User: A tryptophan stands out at this site on an archaeal GCN5-related N-acetyltransferase. How does the starting nanobody meet it?

Target sequence: MGDGRMEIRKGKREDLQYLPSILMKAYKGLEEYGEEDINKARKYIEDLYEEDPECFFVAEENGEIAGFIFCNRFWYSKFEHSQVGAIHEIVVLPSHRHEGIGKMLIEKAMEKLKPSKIELWVGEKNENAIKFYENLGFKRKEKAGKWVRMIYIA

Starting nanobody, numbered sequentially rather than by an antibody scheme: QVQLQESGGGLVQAGDSLRLSCTTSGSTRGIYEMGWFRQAPGEEREFGASIYMWFLTEYADSVKGRFTISRDNAKNTVYLQMNSLKAEDTAVYYCAAIGWSGTTDEDELVYWGQGTQVTVSS

Co-folded model of the target and the binder:
Amino acid sequence: MGDGRMEIRKGKREDLQYLPSILMKAYKGLEEYGEEDINKARKYIEDLYEEDPECFFVAEENGEIAGFIFCNRFWYSKFEHSQVGAIHEIVVLPSHRHEGIGKMLIEKAMEKLKPSKIELWVGEKNENAIKFYENLGFKRKEKAGKWVRMIYIA
Amino acid sequence: QVQLQESGGGLVQAGDSLRLSCTTSGSTRGIYEMGWFRQAPGEEREFGASIYMWFLTEYADSVKGRFTISRDNAKNTVYLQMNSLKAEDTAVYYCAAIGWSGTTDEDELVYWGQGTQVTVSS
Repeated sequence: MGDGRMEIRKGKREDLQYLPSILMKAYKGLEEYGEEDINKARKYIEDLYEEDPECFFVAEENGEIAGFIFCNRFWYSKFEHSQVGAIHEIVVLPSHRHEGIGKMLIEKAMEKLKPSKIELWVGEKNENAIKFYENLGFKRKEKAGKWVRMIYIA
Repeated sequence: QVQLQESGGGLVQAGDSLRLSCTTSGSTRGIYEMGWFRQAPGEEREFGASIYMWFLTEYADSVKGRFTISRDNAKNTVYLQMNSLKAEDTAVYYCAAIGWSGTTDEDELVYWGQGTQVTVSS
């Protein structure tokens, strides 16, 4: 079982090329919240990386990326009227769900973002994700269209 | 620093549609919102529409239901689809990029395009 170790590591620019397909696979069944076009997914991921390259982590098992998270230490939230830590995207491949990867990724990001308030947006129909964030201490705030804003205050 | 270039303005008849485009270039670091504002002759520049974090849209009451803001990240472009145009929509339309300077001032920075004229004849 030494080859099956799951590891969270700092993401690198060369990792970006593998992420668009992972993003699209992760949003299967939730396509209204994801990107349907690989080129749009690539640009979105590049934009997230450029926001804060130091706040990008991957979950890796046997040399393959099973999930990733992009956050931003210096996001200005117009809803909080202040700078916050933002979690912009968190993804776990469907084949690797229920292995605790999502929790490991978000805890790594939160370690980087604290003591700032932490903001995220989640699809209103993604009940499992909302419950997951509530169990971590996030509170529901505004709803805008099909999205719910959630905030964590330490 | 971000630079904005609008296009798509022109002269149209009431009831027509137009699609404005705003292409961004340069650094977009710190930009969290893109928007369209407009300024009619003799009036102050007013909010029209915005898109926050790539997907959350907001509209002024005067354009809600007729205008749609959207973004094409692959083309670094934000669009304003204007339907059912009225004479009162006549204005110079400005693209805006709204962000944070990264300083302790915490003031918003607004970067403006040069504007594109929309004229709606009745």

Advisor: That is the target's Trp75, a strand residue contacted by the binder's Tyr32 in CDR1 and Tyr52 and Met53 in CDR2. Nearby, the binder's Phe55 and Leu56 lie against the target's Trp121 and Trp147. Every structure here, and every gain, loss or tie, is calculated rather than measured.

User: What do Arg29→Pro in CDR1 and Tyr52→Arg in CDR2 do?

Advisor: They make a much poorer predicted binder, with no reliable pose. Arg29 only grazes the target, whereas Tyr52 hydrogen-bonds to its Trp75 and nestles among Trp75, Lys78, Phe79 and Trp121. Losing that ring is the likelier cause, though the replacements are not separated.

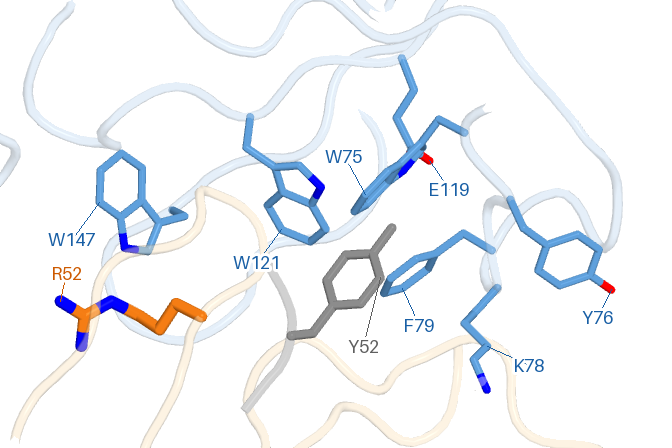
Tyr52→Arg near the target's Trp75, Lys78 and Trp121, with the old side chain gray, the new orange and target residues blue. The close-ups each come from a single predicted structure, whose polar contacts are dashed; the text follows the consensus of the predictions, so the two can differ.

User: And Met53→Asn in CDR2, with Thr103→Arg in CDR3?

Advisor: This is a better predicted binder, and both replacements carry forward. Asn53 keeps methionine's contact with the target's Trp75 but leaves Trp121. Position 103 has no consistent contact before or after. The binder's Trp54 gains contact with Trp75, and Tyr52 hydrogen-bonds to the target's Tyr76 backbone. CDR2 may settle more snugly, but neither replacement can be credited alone.

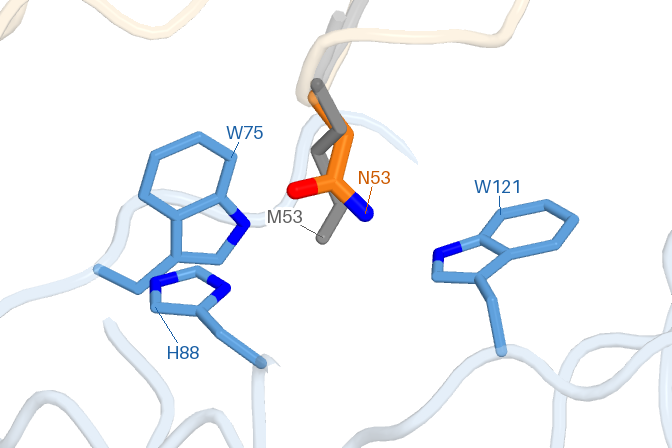
Met53→Asn beside the target's Trp75, His88 and Trp121.

User: What about Tyr52→Arg with Glu58→Asp, both in CDR2?

Advisor: The pair is a far poorer predicted binder than the best design so far. No dependable pose emerges. Glu58 normally forms a salt bridge with the target's Lys78; the shorter aspartate may not reach, and arginine would put another positive charge beside that lysine.

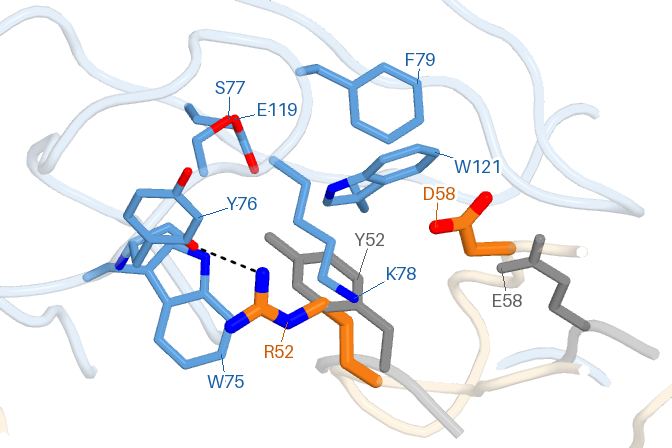
Tyr52→Arg and Glu58→Asp around the target's Trp75, Lys78 and Phe79.

User: How does Phe55→His fare in CDR2?

Advisor: By itself it gives a much poorer predicted binder, which the prediction cannot place reliably. Phenylalanine rests against the target's Trp121 and Trp147, and histidine's smaller, more polar ring probably suits that greasy surface badly.

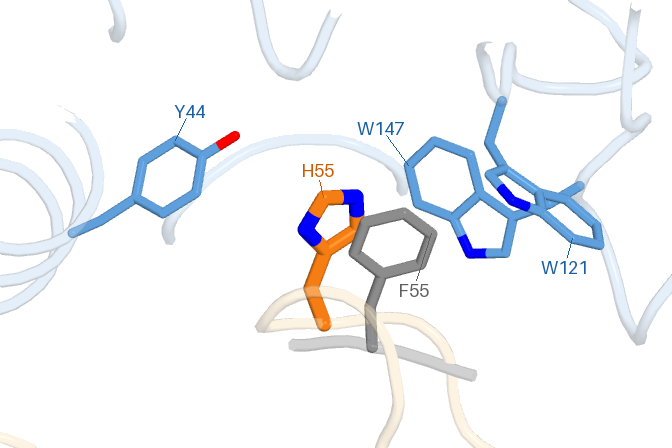
Phe55→His near the target's Tyr44, Trp121 and Trp147.

User: And Phe55→Tyr together with its neighbor Leu56→Asn?

Advisor: Again the result is a far poorer predicted binder, without a trustworthy pose. Both original side chains cover the target's Trp121 and Trp147. Burying a hydroxyl and an amide there could be costly, though their shares are unknown.

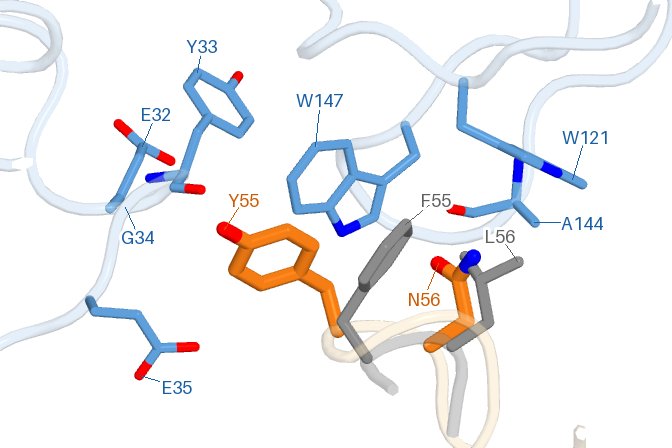
Phe55→Tyr and Leu56→Asn, laid onto the earlier pose, near the target's Trp121 and Trp147.

User: What happens with Leu56→Val, plus Ser101→Asp and Asp105→Lys in CDR3?

Advisor: A better predicted binder results, and all three stay. Valine, smaller but still hydrophobic, keeps leucine's contacts with the target's Trp121 and Trp147. Position 101 remains without a lasting contact, while Lys105 now brushes the target's Tyr76.

Elsewhere, the binder's Tyr52 gains a hydrogen bond to Glu119, and its Phe55 backbone gains one to Trp147. Tyr52's bond to the Tyr76 backbone goes, as does framework Asn76's to the target's Lys43. Valine may let the loop sit closer, but this trial does not isolate it.

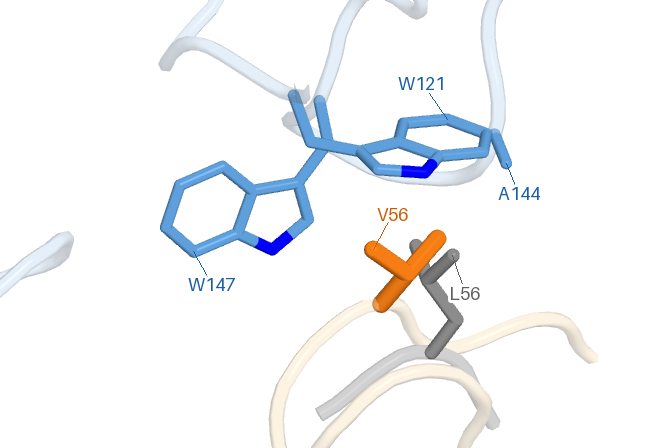
Leu56→Val beside the target's Trp121, Ala144 and Trp147.

User: How about Tyr52→Asp, Phe55→Met and Glu58→Asp, all in CDR2?

Advisor: That combination is a much poorer predicted binder, and its pose is uncertain. It removes two rings from the target's aromatic patch and shortens Glu58, which here touches the target's Ala144. Aspartate at 52 might also repel Glu119, the tyrosine's hydrogen-bond partner.

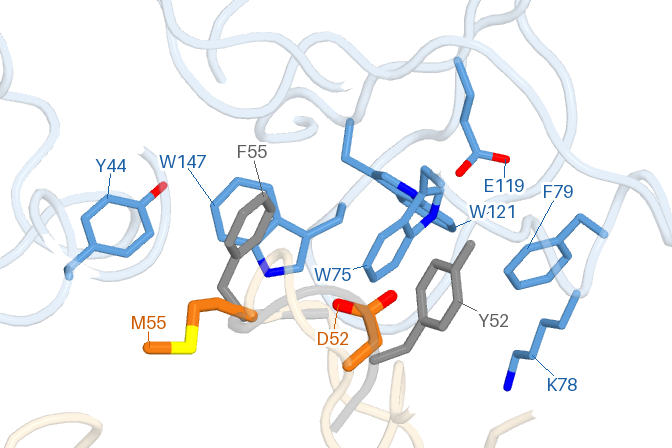
Tyr52→Asp and Phe55→Met, laid onto the earlier pose, near the target's Trp75, Glu119 and Trp121.

User: And Tyr52→Leu with Trp100→Val in CDR3?

Advisor: These yield a far poorer predicted binder with no settled pose. Leucine cannot make tyrosine's hydrogen bonds, and valine has little of the surface that Trp100 lays against the target's Tyr76 and Gln83. Either loss could matter.

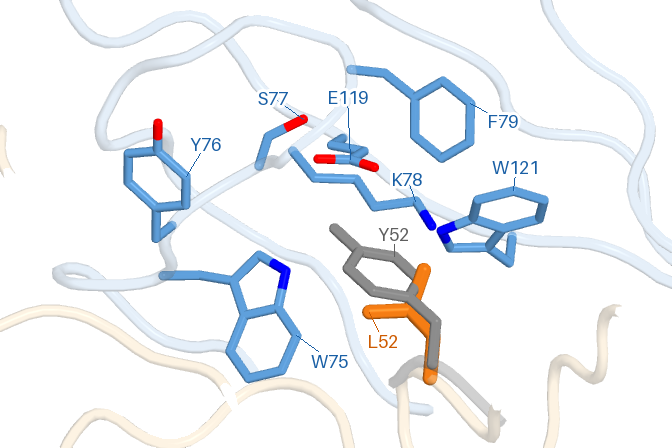
Tyr52→Leu among the target's Trp75, Phe79, Glu119 and Trp121.

User: What does Tyr52→Gln do alone?

Advisor: It makes a much poorer predicted binder, again lacking a reliable pose. This trial isolates position 52. Glutamine can form hydrogen bonds, so the site seems to need tyrosine's shape too: a flat ring for the target's Trp75, Phe79 and Trp121, with a hydroxyl positioned for Glu119.

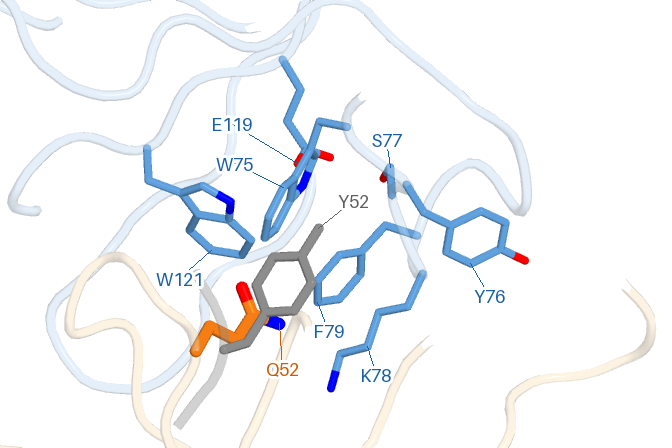
Tyr52→Gln, laid onto the earlier pose, among the target's Trp75, Phe79, Glu119 and Trp121.

User: What about Val110→Asp in CDR3?

Advisor: The design becomes a better predicted binder, so Asp110 is kept. Neither side chain holds a contact with the target. In CDR1, however, Arg29 now lies against the target's helical Glu50 and Glu51, and the Gly30 backbone hydrogen-bonds to Glu51, while the binder's Glu58 leaves Ala144. The effect appears indirect, and the contacts do not show how it arises.

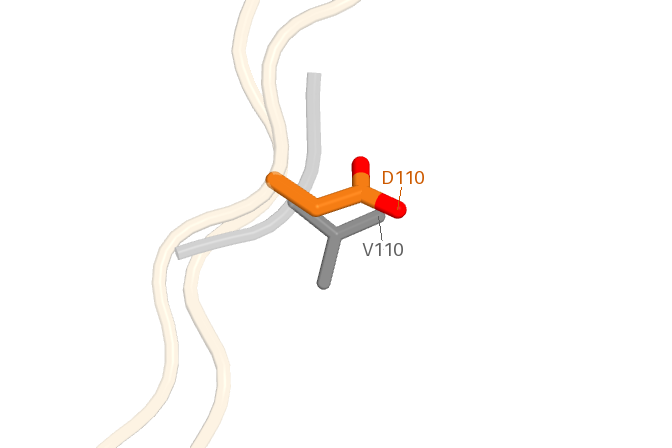
Val110→Asp, with the old binder laid onto the new pose and no target residue close enough to draw.

User: And Ser50→Gln with Tyr52→Met in CDR2?

Advisor: Together they give a far poorer predicted binder that finds no convincing pose. Ser50 only skims the target's Lys78, so glutamine might crowd it. Methionine at 52 offers neither tyrosine's ring nor its hydroxyl.

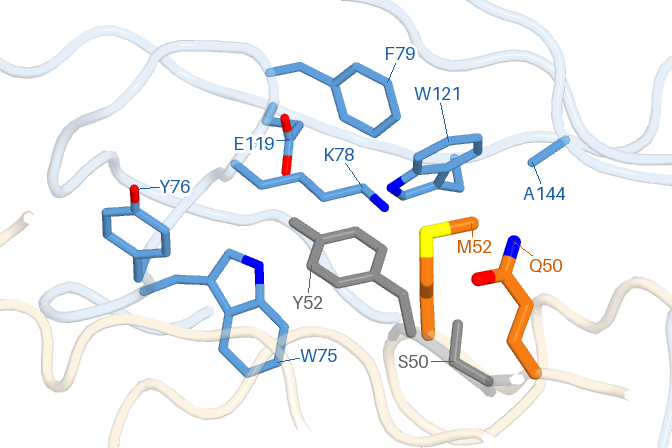
Ser50→Gln and Tyr52→Met near the target's Trp75, Lys78 and Phe79.

User: How do Tyr32→Arg in CDR1 and Tyr52→Trp fare?

Advisor: This too is a much poorer predicted binder. Arg32 forms a salt bridge with the target's Glu51 and keeps Trp75, but loses Tyr76. Trp52 touches the target's Lys78, Phe79, Trp121 and Ala144, yet gives up Trp75 and both hydrogen bonds. The binder's Arg29 and Gly30 also lose their helix contacts. A new salt bridge and a larger ring apparently cannot compensate.

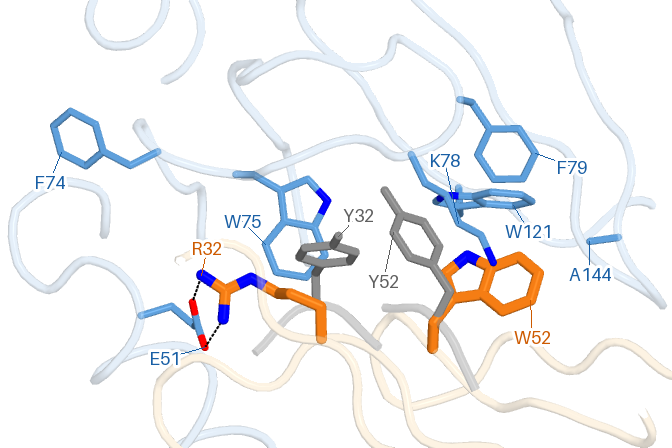
Tyr32→Arg and Tyr52→Trp near the target's Glu51, Trp75 and Trp121.

User: What of Thr28→Leu and Tyr32→Lys in CDR1, with Gly102→Lys in CDR3?

Advisor: They produce a far poorer predicted binder, in a shifted pose. Lys32, like arginine, pairs with the target's Glu51 and keeps Trp75 while losing Tyr76. Positions 28 and 102 lose their faint contacts with the target's Glu51 and Phe74, respectively. The binder's Trp54 and Asn73 reach Asp47, but its Gly30 and Asn53 lose hydrogen bonds to Glu51 and His88. Pairing position 32 with Glu51 may displace the rest of CDR1.

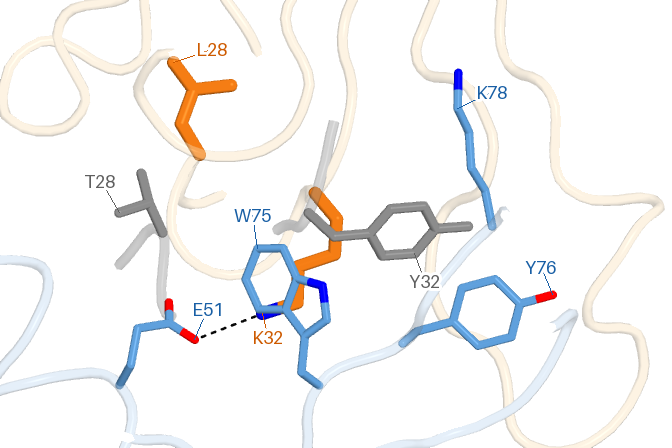
Thr28→Leu and Tyr32→Lys near the target's Glu51, Trp75 and Tyr76.

User: And Asn53→Gly with Val56→Ala in CDR2?

Advisor: The outcome is a much poorer predicted binder. Glycine scarcely reaches the target's Trp75 and lacks asparagine's hydrogen bond to His88; alanine keeps Trp121 but loses Trp147. The binder's Arg103 also loses a salt bridge to the target's Asp52, and CDR1 loosens from the helix. The smaller side chains probably leave gaps.

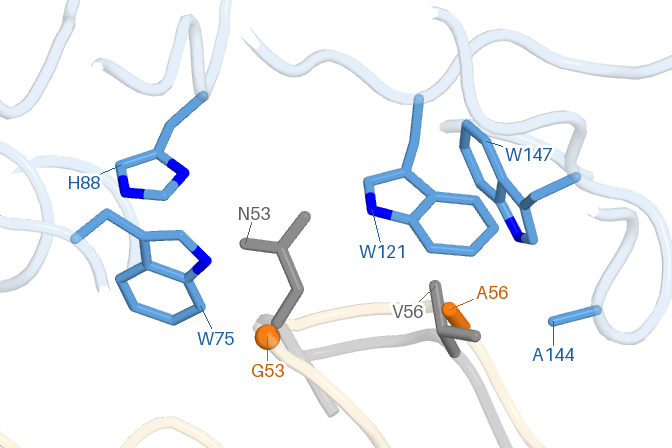
Asn53→Gly and Val56→Ala near the target's Trp75, His88, Trp121 and Trp147.

User: What happens with Tyr32→Ile and Phe55→Met?

Advisor: It is a poorer predicted binder, by a moderate margin. Ile32 still meets the target's Trp75 and Tyr76, and Met55 keeps Trp121, Trp147 and the backbone hydrogen bond. The binder's Asn73 gains Tyr44, while its Arg29 loses Glu50. The contacts explain little, though rings may fit these flat surfaces more closely.

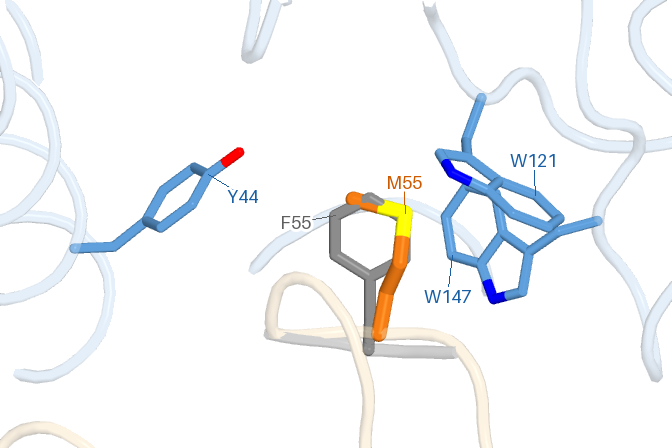
Phe55→Met beside the target's Tyr44, Trp121 and Trp147.

User: And Tyr32→Asp with Phe55→Met?

Advisor: That makes a far poorer predicted binder, with no credible pose. Met55 allows a pose when paired with Ile32, so aspartate likely causes the extra loss. It offers the target's Trp75 and Tyr76 little hydrophobic surface and may repel Glu51.

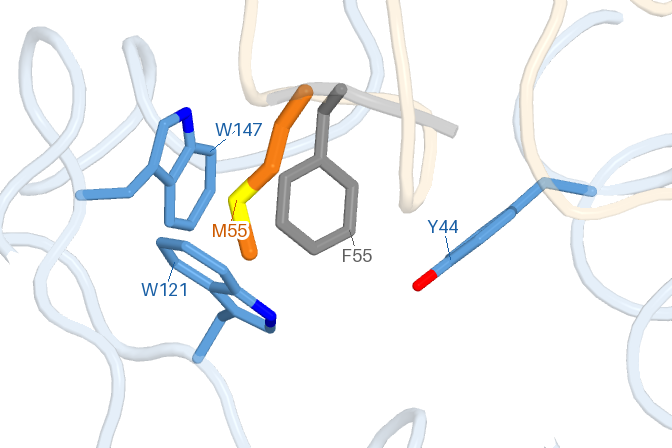
Phe55→Met, laid onto the earlier pose, near the target's Trp121 and Trp147.

User: Which design is best overall?

Advisor: The one carrying Met53→Asn, Leu56→Val, Ser101→Asp, Thr103→Arg, Asp105→Lys and Val110→Asp. It is a far better predicted binder than the start, with a confidently modelled interface.

Final sequence: QVQLQESGGGLVQAGDSLRLSCTTSGSTRGIYEMGWFRQAPGEEREFGASIYNWFVTEYADSVKGRFTISRDNAKNTVYLQMNSLKAEDTAVYYCAAIGWDGRTKEDELDYWGQGTQVTVSS

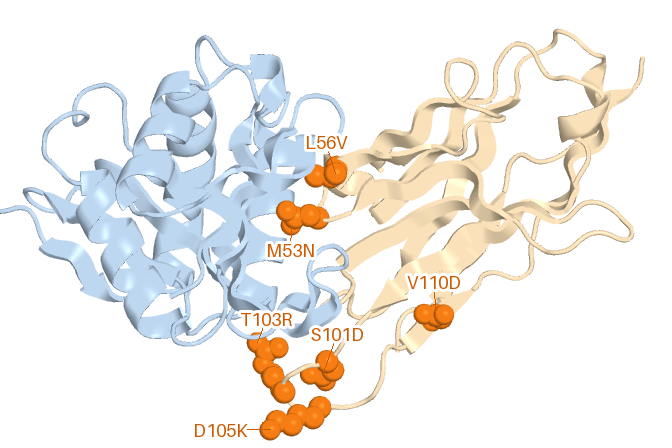
The whole final complex, with the target pale blue, the binder pale orange and side chains that differ from the start as orange spheres.

User: So what does this target want?

Advisor: The predictions favor a CDR2 fitted to the target's tryptophans. They favor tyrosine at binder position 52, bonding to Trp75 and Glu119, and phenylalanine at 55 with a medium-sized hydrophobic residue such as valine at 56, covering Trp121 and Trp147. Asn53 reaches the target's His88, and Trp54 spans Tyr44, Leu48 and Trp75. Outside CDR2, the binder's Tyr32 and Trp100 supply rings against the target's Tyr76.

Around this core, the favored design has complementary charges: its Glu33 and Glu58 pair with the target's Lys78, its Arg103 with Asp52 and its framework Arg71 with Glu35. Asp110 helps without a lasting contact.

The predictions argue against replacing Tyr52 or making position 55 more polar. Less directly, since those replacements come in combinations, they also disfavor a charge at 32 and shrinking 53 and 56 to glycine and alanine.